The target is a DUF6924 domain-containing protein from Nocardia.

Target sequence: MLDTVYDDTPLIRTDYSDPARWDMMRRVVTTPNEDECAAYVEFIEDRAYRNLTFDRVLDLVPANFRHRMLIVADAITMNSAELPLLCVDLETDTYGRALRVIAAELHSIENNISIVNMYFSEFIDAADGDEIFRGF

Starting minibinder sequence: SNLPPKERVELLEKQLEEKQEFVANIPVNNAELYDELKEFLEDNSRKLNAVVESPAYSEELKRKARGLKLGLVQLYQEIRRKYAAWKQ

A model of the two together, with the target as the first chain:
């Protein structure tokens, strides 16, 4: 079970097979881009979460969870060049919608969702034809 | 809320400018201050979303509101950089 609140948007590690790819993903996510933008995430590395499916990750979300989104770094993330993270919508009326977001653009969805500046659907609508969000 | 649409957008612009100046001149060095700033960002984002979504506002005012929304994201980044530095 996750805590009800974190300082930053929770990012859950479910693939432990490649430490170097994990470290690279963390560097891309936390390094400010040329516009000084970075994602602000809490990295959650509990080996009990290894290989959890999407539904099992949602089972970790407690009642009264304060965050509007959570992020999953899974095997797809680690095995793709662009490190596509699974962003999961936690708003009541759209709960469980998900979107792949490349690590270099995680700041966009994370920042905007965190301050209620955009709806999750705006990122879904802006995703490429392969359903991966790569920026506006 | 009782102001005409143009004046409501101008008030939101003024409030963002004042908060930008405030944040520029202080550290974000405690959780209570961070929570207050985060609440400001959320409240103002909601108000600007309501502007963009409402037929009561002209397209010119909606474009201005969308620009202010980008300003809120930029302010959030500055707040987060300062708060993260303090937590180290």
């Amino acid at each position: 079970m996750l805590d009800t609140v974190y300082d930053d948007t929770p990012l859950i590690r479910t693939d432990y097979s490649d430490p170097a790819r994990w470290d690279m993903m963390r560097r891309v996510v936390t390094t400010p881009n040329e516009d000084e933008c970075a994602a602000y995430v809490e990295f959650i590395e509990d080996r009990a979460y290894r290989n959890l499916t999407f539904d099992r990750v949602l089972d970790l979300v407690p009642a009264n969870f304060r965050h509007r989104m959570l992020i999953v770094a899974d095997a797809i993330t680690m095995n793709s060049a662009e490190l596509p993270l699974l962003c999961v919508d936690l708003e009541t009326d759209t709960y469980g919608r998900a979107l792949r977001v490349i690590a270099a653009e995680l700041h966009s969805i994370e920042n905007n969702i965190s301050i209620v500046n955009m709806y999750f659907s705006e990122f879904i609508d802006a995703a490429d034809g392969d359903e991966i969000f790569r920026g506006f | 809320s009782n102001l005409p649409p143009k004046e409501r957008v101008e008030l939101l612009e003024k409030q963002l400018e004042e908060k930008q100046e405030f944040v520029a001149n202080i550290p974000v060095n405690n959780a209570e201050l961070y929570d207050e700033l985060k609440e400001f960002l959320e409240d103002n984002s909601r108000k600007l979303n309501a502007v963009v979504e409402s037929p009561a506002y002209s397209e010119e005012l909606k474009r201005k509101a969308r620009g202010l929304k980008l300003g809120l994201v930029q302010l959030y980044q500055e707040i987060r950089r300062k708060y993260a530095a303090w937590k180290q």

All structures and binding outcomes here are computed predictions, not measurements.

## Position 69

Is the binder's lysine 69 to histidine mutant predicted to bind more strongly than the starting design?

Result: No, it is predicted to be far weaker, so Lys69 stays. From helix 3, the lysine rests against target Asn117, forming hydrogen bonds that involve each residue's backbone. Histidine still touches and bonds to Asn117, but the backbone links disappear, suggesting that the shorter, stiffer side chain cannot reproduce their geometry.

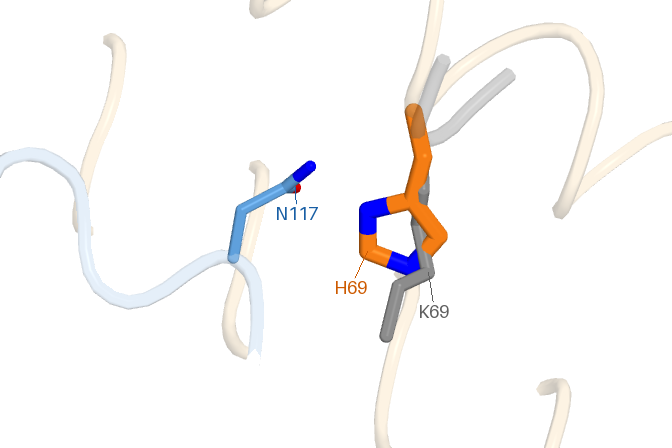
Lysine 69 (gray) to histidine (orange), with target Asn117 in blue. In every panel, a dashed line is a polar contact in that particular model; the text follows the consensus of the predictions, so the two can differ.

## Position 80

Would you expect arginine 80 to isoleucine to keep, gain or lose binding?

Result: It is likely to lose binding, and the mutation is dropped. Isoleucine preserves this helix 3 position's contact with target Tyr40 but cannot form the salt bridge to target Asp8. Losing that charge pair probably matters, though hydrogen bonds elsewhere also vanish.

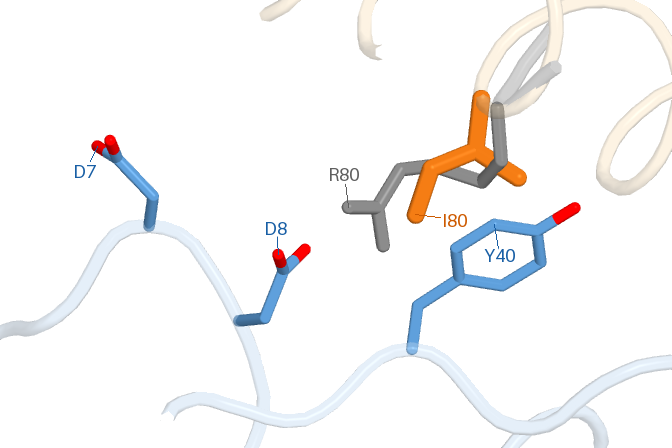
Arginine 80 to isoleucine, with target Asp7, Asp8 and Tyr40.

## Position 42

Compared with the best design so far, does glutamate 42 to leucine improve binding?

Result: No, predicted binding declines sharply, so Glu42 stays. Either side chain reaches from helix 2 to target Ile115 and Val116, but only glutamate pairs with the positive charge of target Arg68. Nearby binder residues Lys38 and Ser45 also lose contacts. Nonpolar packing apparently cannot replace the salt bridge.

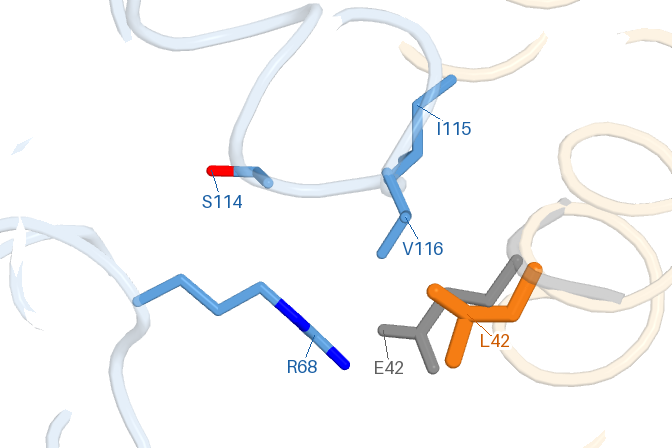
Glutamate 42 to leucine, with target Arg68, Ser114, Ile115 and Val116.

## Position 74

Is the glutamine 74 to phenylalanine mutant a stronger binder?

Result: Yes, it is predicted to be stronger and becomes the best design so far. The glutamine on helix 3 has no lasting contact with the target, whereas phenylalanine lies against target Cys37. Binder Gln77 also settles against target Tyr40, while binder Val73 loses touch with target Asn117. The ring plausibly helps by extending the nonpolar contact surface.

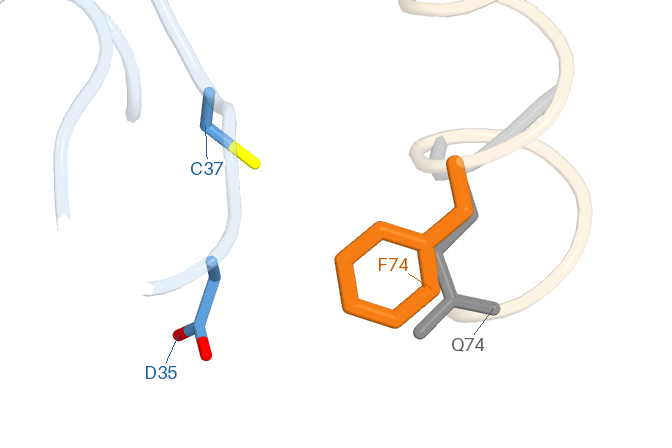
Glutamine 74 to phenylalanine, with target Asp35 and Cys37.

## Position 87

Should lysine 87 to arginine keep, gain or lose binding?

Result: It is expected to keep about the same binding and is not adopted. Both residues form a salt bridge from helix 3 to target Asp7. Arginine also nestles against that aspartate, but either positive side chain seems sufficient.

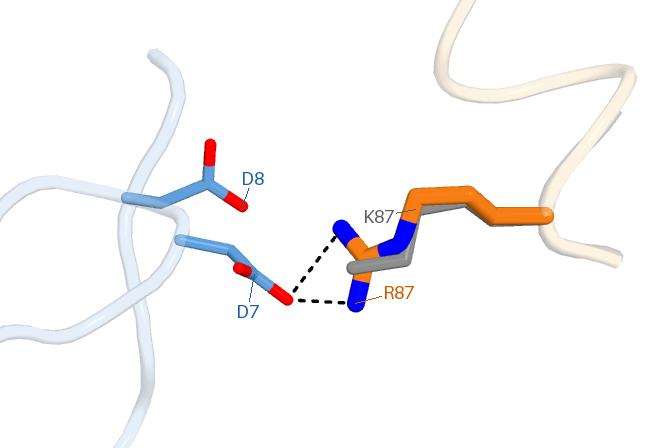
Lysine 87 to arginine, with target Asp7 and Asp8.

## Position 45

Does serine 45 to alanine improve on the best design so far?

Result: Yes, predicted binding improves, and Ala45 is carried forward with Phe74. The serine on helix 2 hydrogen-bonds to target Asn117 and the backbone of target Ile115; alanine simply sits against Asn117. A hydroxyl must shed water to enter an interface, and these bonds may not repay that cost.

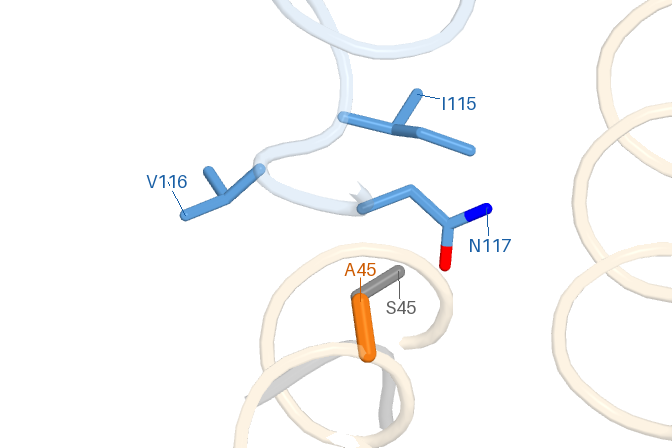
Serine 45 to alanine, with target Ile115, Val116 and Asn117.

## Position 76

Does tyrosine 76 to phenylalanine make a stronger binder?

Result: Yes, the prediction is stronger binding, and Phe76 joins the best design so far. With or without its hydroxyl, this helix 3 ring covers target Asn111, Ser114 and Ile115. The differences lie nearby: binder Arg80 gains a salt bridge to target Glu110 and a hydrogen bond to the backbone of target Tyr40, while binder Lys38 and Gln77 give up some contacts. Removing the hydroxyl may let the surroundings settle more favorably.

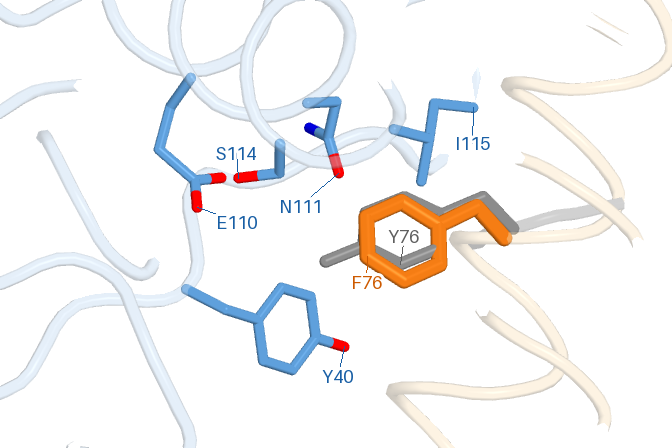
Tyrosine 76 to phenylalanine, with target Tyr40, Glu110, Asn111, Ser114 and Ile115.

## Position 30

Is asparagine 30 to aspartate expected to keep, gain or lose binding?

Result: It is likely to keep it, and Asn30 remains. Neither residue steadily contacts the target from this binder loop, so the new charge has no evident partner there. Binder Ala45 and Arg46 lose contact with target Val116 at no apparent cost.

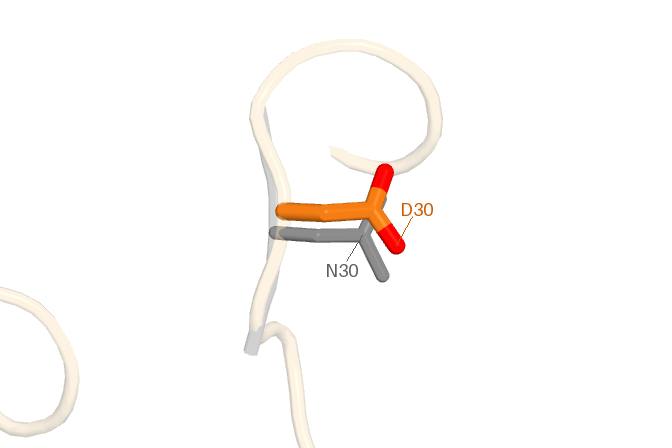
Asparagine 30 to aspartate, with no target residue near enough to draw.

## Position 45 again

Relative to the best design so far, does alanine 45 to arginine improve binding?

Result: No, modelled binding falls steeply, so Ala45 stays. Arginine keeps the contacts with target Val116 and Asn117 and adds hydrogen bonds to the target backbone at Ile115 and Val116. However, binder Lys38 and Glu42 lose packing against that same stretch. Alanine outranks both serine and arginine, suggesting a snug site where being small and nonpolar is worth more than hydrogen bonding.

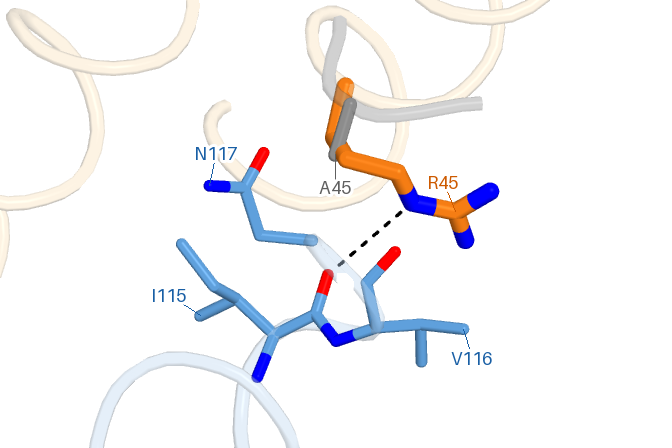
Alanine 45 to arginine, with target Ile115, Val116 and Asn117.

## Position 6

Is the lysine 6 to arginine mutant a stronger binder?

Result: No, it is predicted to be equivalent and is set aside. This helix 1 position keeps its charge, and neither side chain engages the target. Binder Lys38 slips off target Ile115 without a noticeable effect.

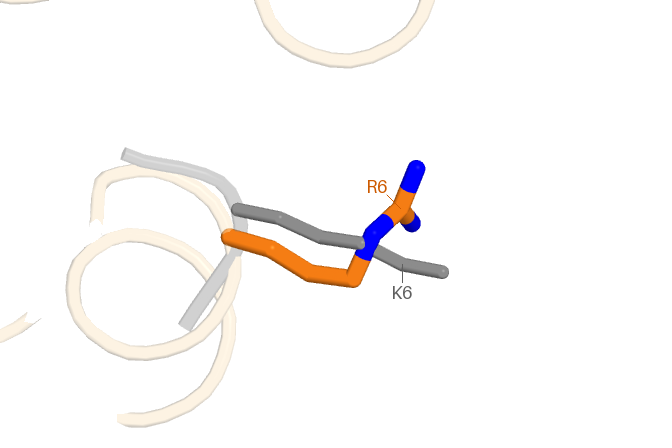
Lysine 6 to arginine, with no target residue close enough to show.

## Position 53

Will glutamate 53 to aspartate keep, gain or lose binding?

Result: Binding is expected to hold steady, and Glu53 is retained. On helix 2, the shorter aspartate still hydrogen-bonds to target Tyr119 but no longer lies against it. That packing seems to contribute little.

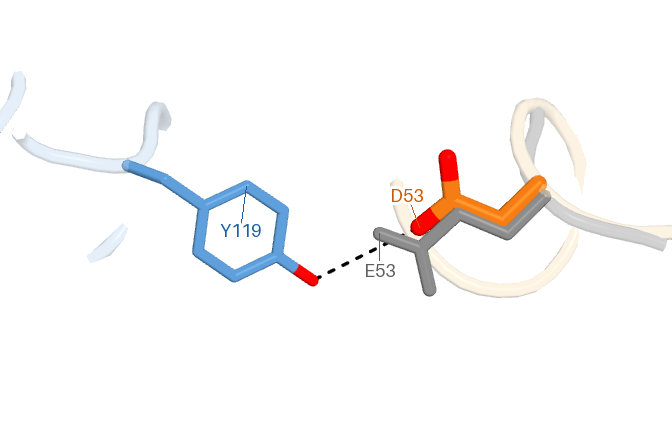
Glutamate 53 to aspartate, with target Tyr119.

## Position 72

Does leucine 72 to glutamine improve binding over the best design so far?

Result: No, computed binding is on a par, so Leu72 stays. From helix 3, both side chains only graze target Ile115 and Asn117, which may explain why a polar replacement is tolerated.

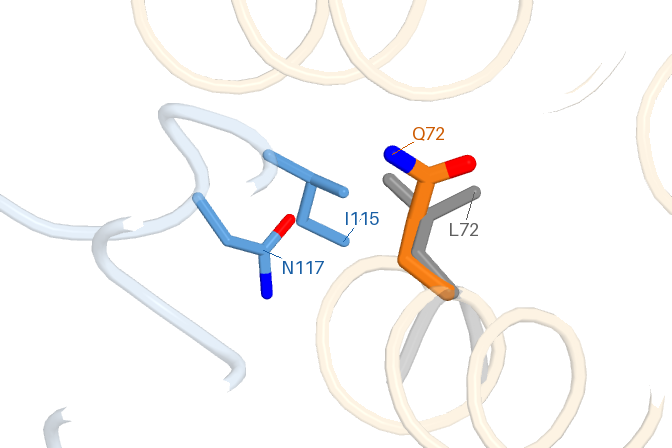
Leucine 72 to glutamine, with target Ile115 and Asn117.

## Position 77

Does the glutamine 77 to leucine mutant bind more strongly?

Result: No, predicted binding is equivalent, and Gln77 remains. This helix 3 glutamine touches target Cys37 and hydrogen-bonds to target Asn111 and the backbone of target Ala38. Leucine instead fits against target Cys37, Tyr40 and Asn111, so broader packing may offset the missing bonds.

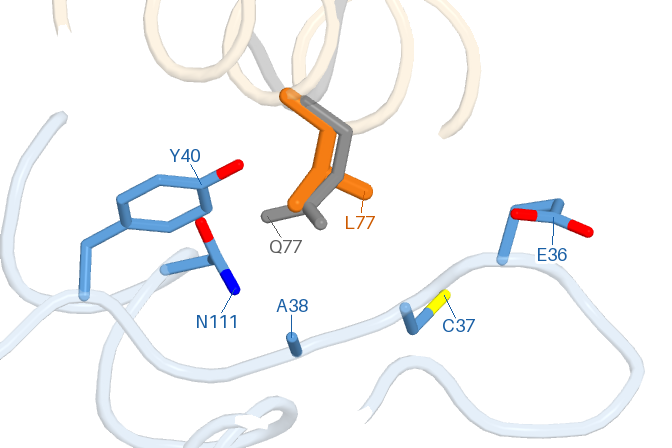
Glutamine 77 to leucine, with target Cys37, Ala38, Tyr40 and Asn111.

## Position 49

Would you expect asparagine 49 to histidine to keep, gain or lose binding?

Result: It is predicted to keep it, and the mutation is not carried forward. This helix 2 position trades a hydrogen bond to the backbone of target Val116 for contact with target Tyr119. Binder Glu53 loses its bond to that tyrosine, while binder Lys69 gains a bond to target Asn117. The exchanges may roughly cancel.

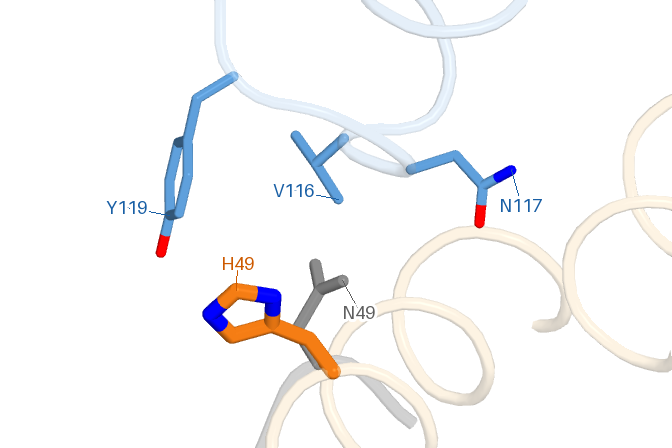
Asparagine 49 to histidine, with target Val116, Asn117 and Tyr119.

## Position 34

Compared with the best design so far, does tyrosine 34 to asparagine improve binding?

Result: No, predicted binding declines, so Tyr34 stays. The helix 2 tyrosine merely brushes target Asp7 and Asp8, and asparagine makes no lasting contact. Other contacts both form and break, giving no clear explanation for the decline.

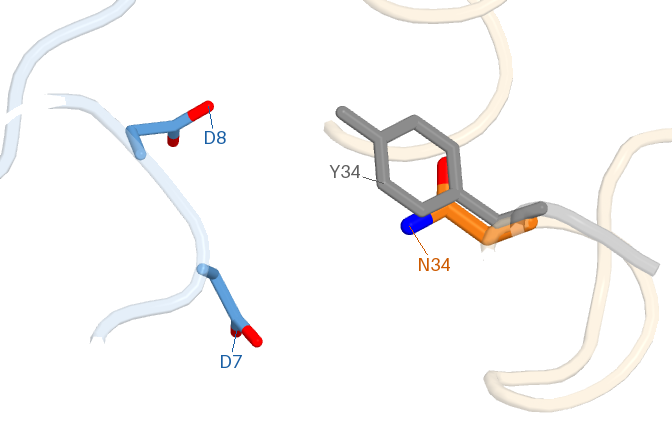
Tyrosine 34 to asparagine, with target Asp7 and Asp8.

## Position 53 again

Is the glutamate 53 to tryptophan mutant a stronger binder?

Result: No, it is modelled as equivalent, and Glu53 is kept. Tryptophan gives up the contacts with target Tyr119 and leans on target Glu122 instead. With glutamate, aspartate and tryptophan faring alike, this position appears to demand no particular size or charge.

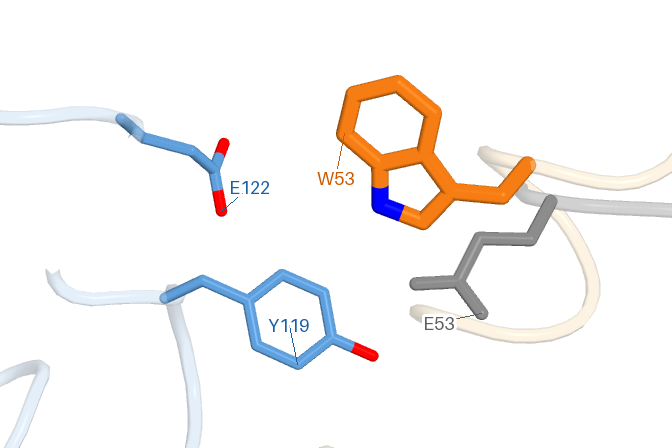
Glutamate 53 to tryptophan, with target Tyr119 and Glu122.

## What the predictions favor

The best design overall combines glutamine 74 to phenylalanine, serine 45 to alanine and tyrosine 76 to phenylalanine. It is predicted to bind far better than the start, with a confidently modelled interface.

Final sequence: SNLPPKERVELLEKQLEEKQEFVANIPVNNAELYDELKEFLEDNARKLNAVVESPAYSEELKRKARGLKLGLVFLFQEIRRKYAAWKQ

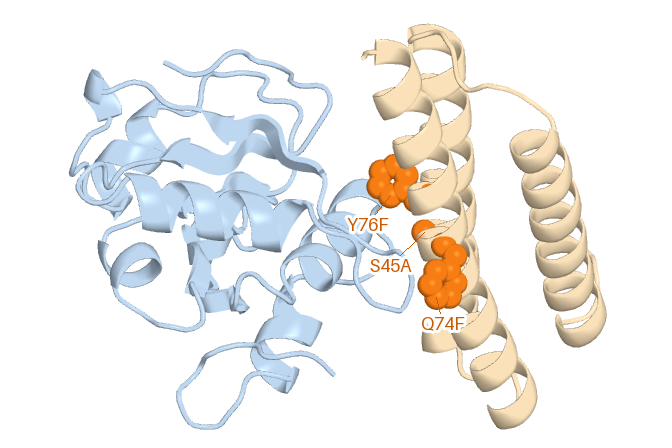
The final complex, with the target pale blue, the binder pale orange and the side chains that differ from the start as orange spheres.

The predictions favor a binder whose helices 2 and 3 cover the target from Asn111 to Asn117 and reach target Cys37 and Tyr40. Nonpolar side chains do well when sized to their sites: alanine at binder position 45, and phenylalanine at 74 and 76.

Specific polar partners also appear to carry the interface: binder Glu42 with target Arg68, binder Lys69 with target Asn117, and binder Arg80 with target Asp8 and Glu110. Binder Tyr34 is worth keeping, although its role is unclear. Binder positions 6, 30, 49, 53, 72, 77 and 87 tolerate the replacements tried without benefiting.

The predictions argue against making binder positions 42 or 80 nonpolar, putting histidine at 69 or asparagine at 34, and placing a polar or bulky residue at 45, even one that adds hydrogen bonds.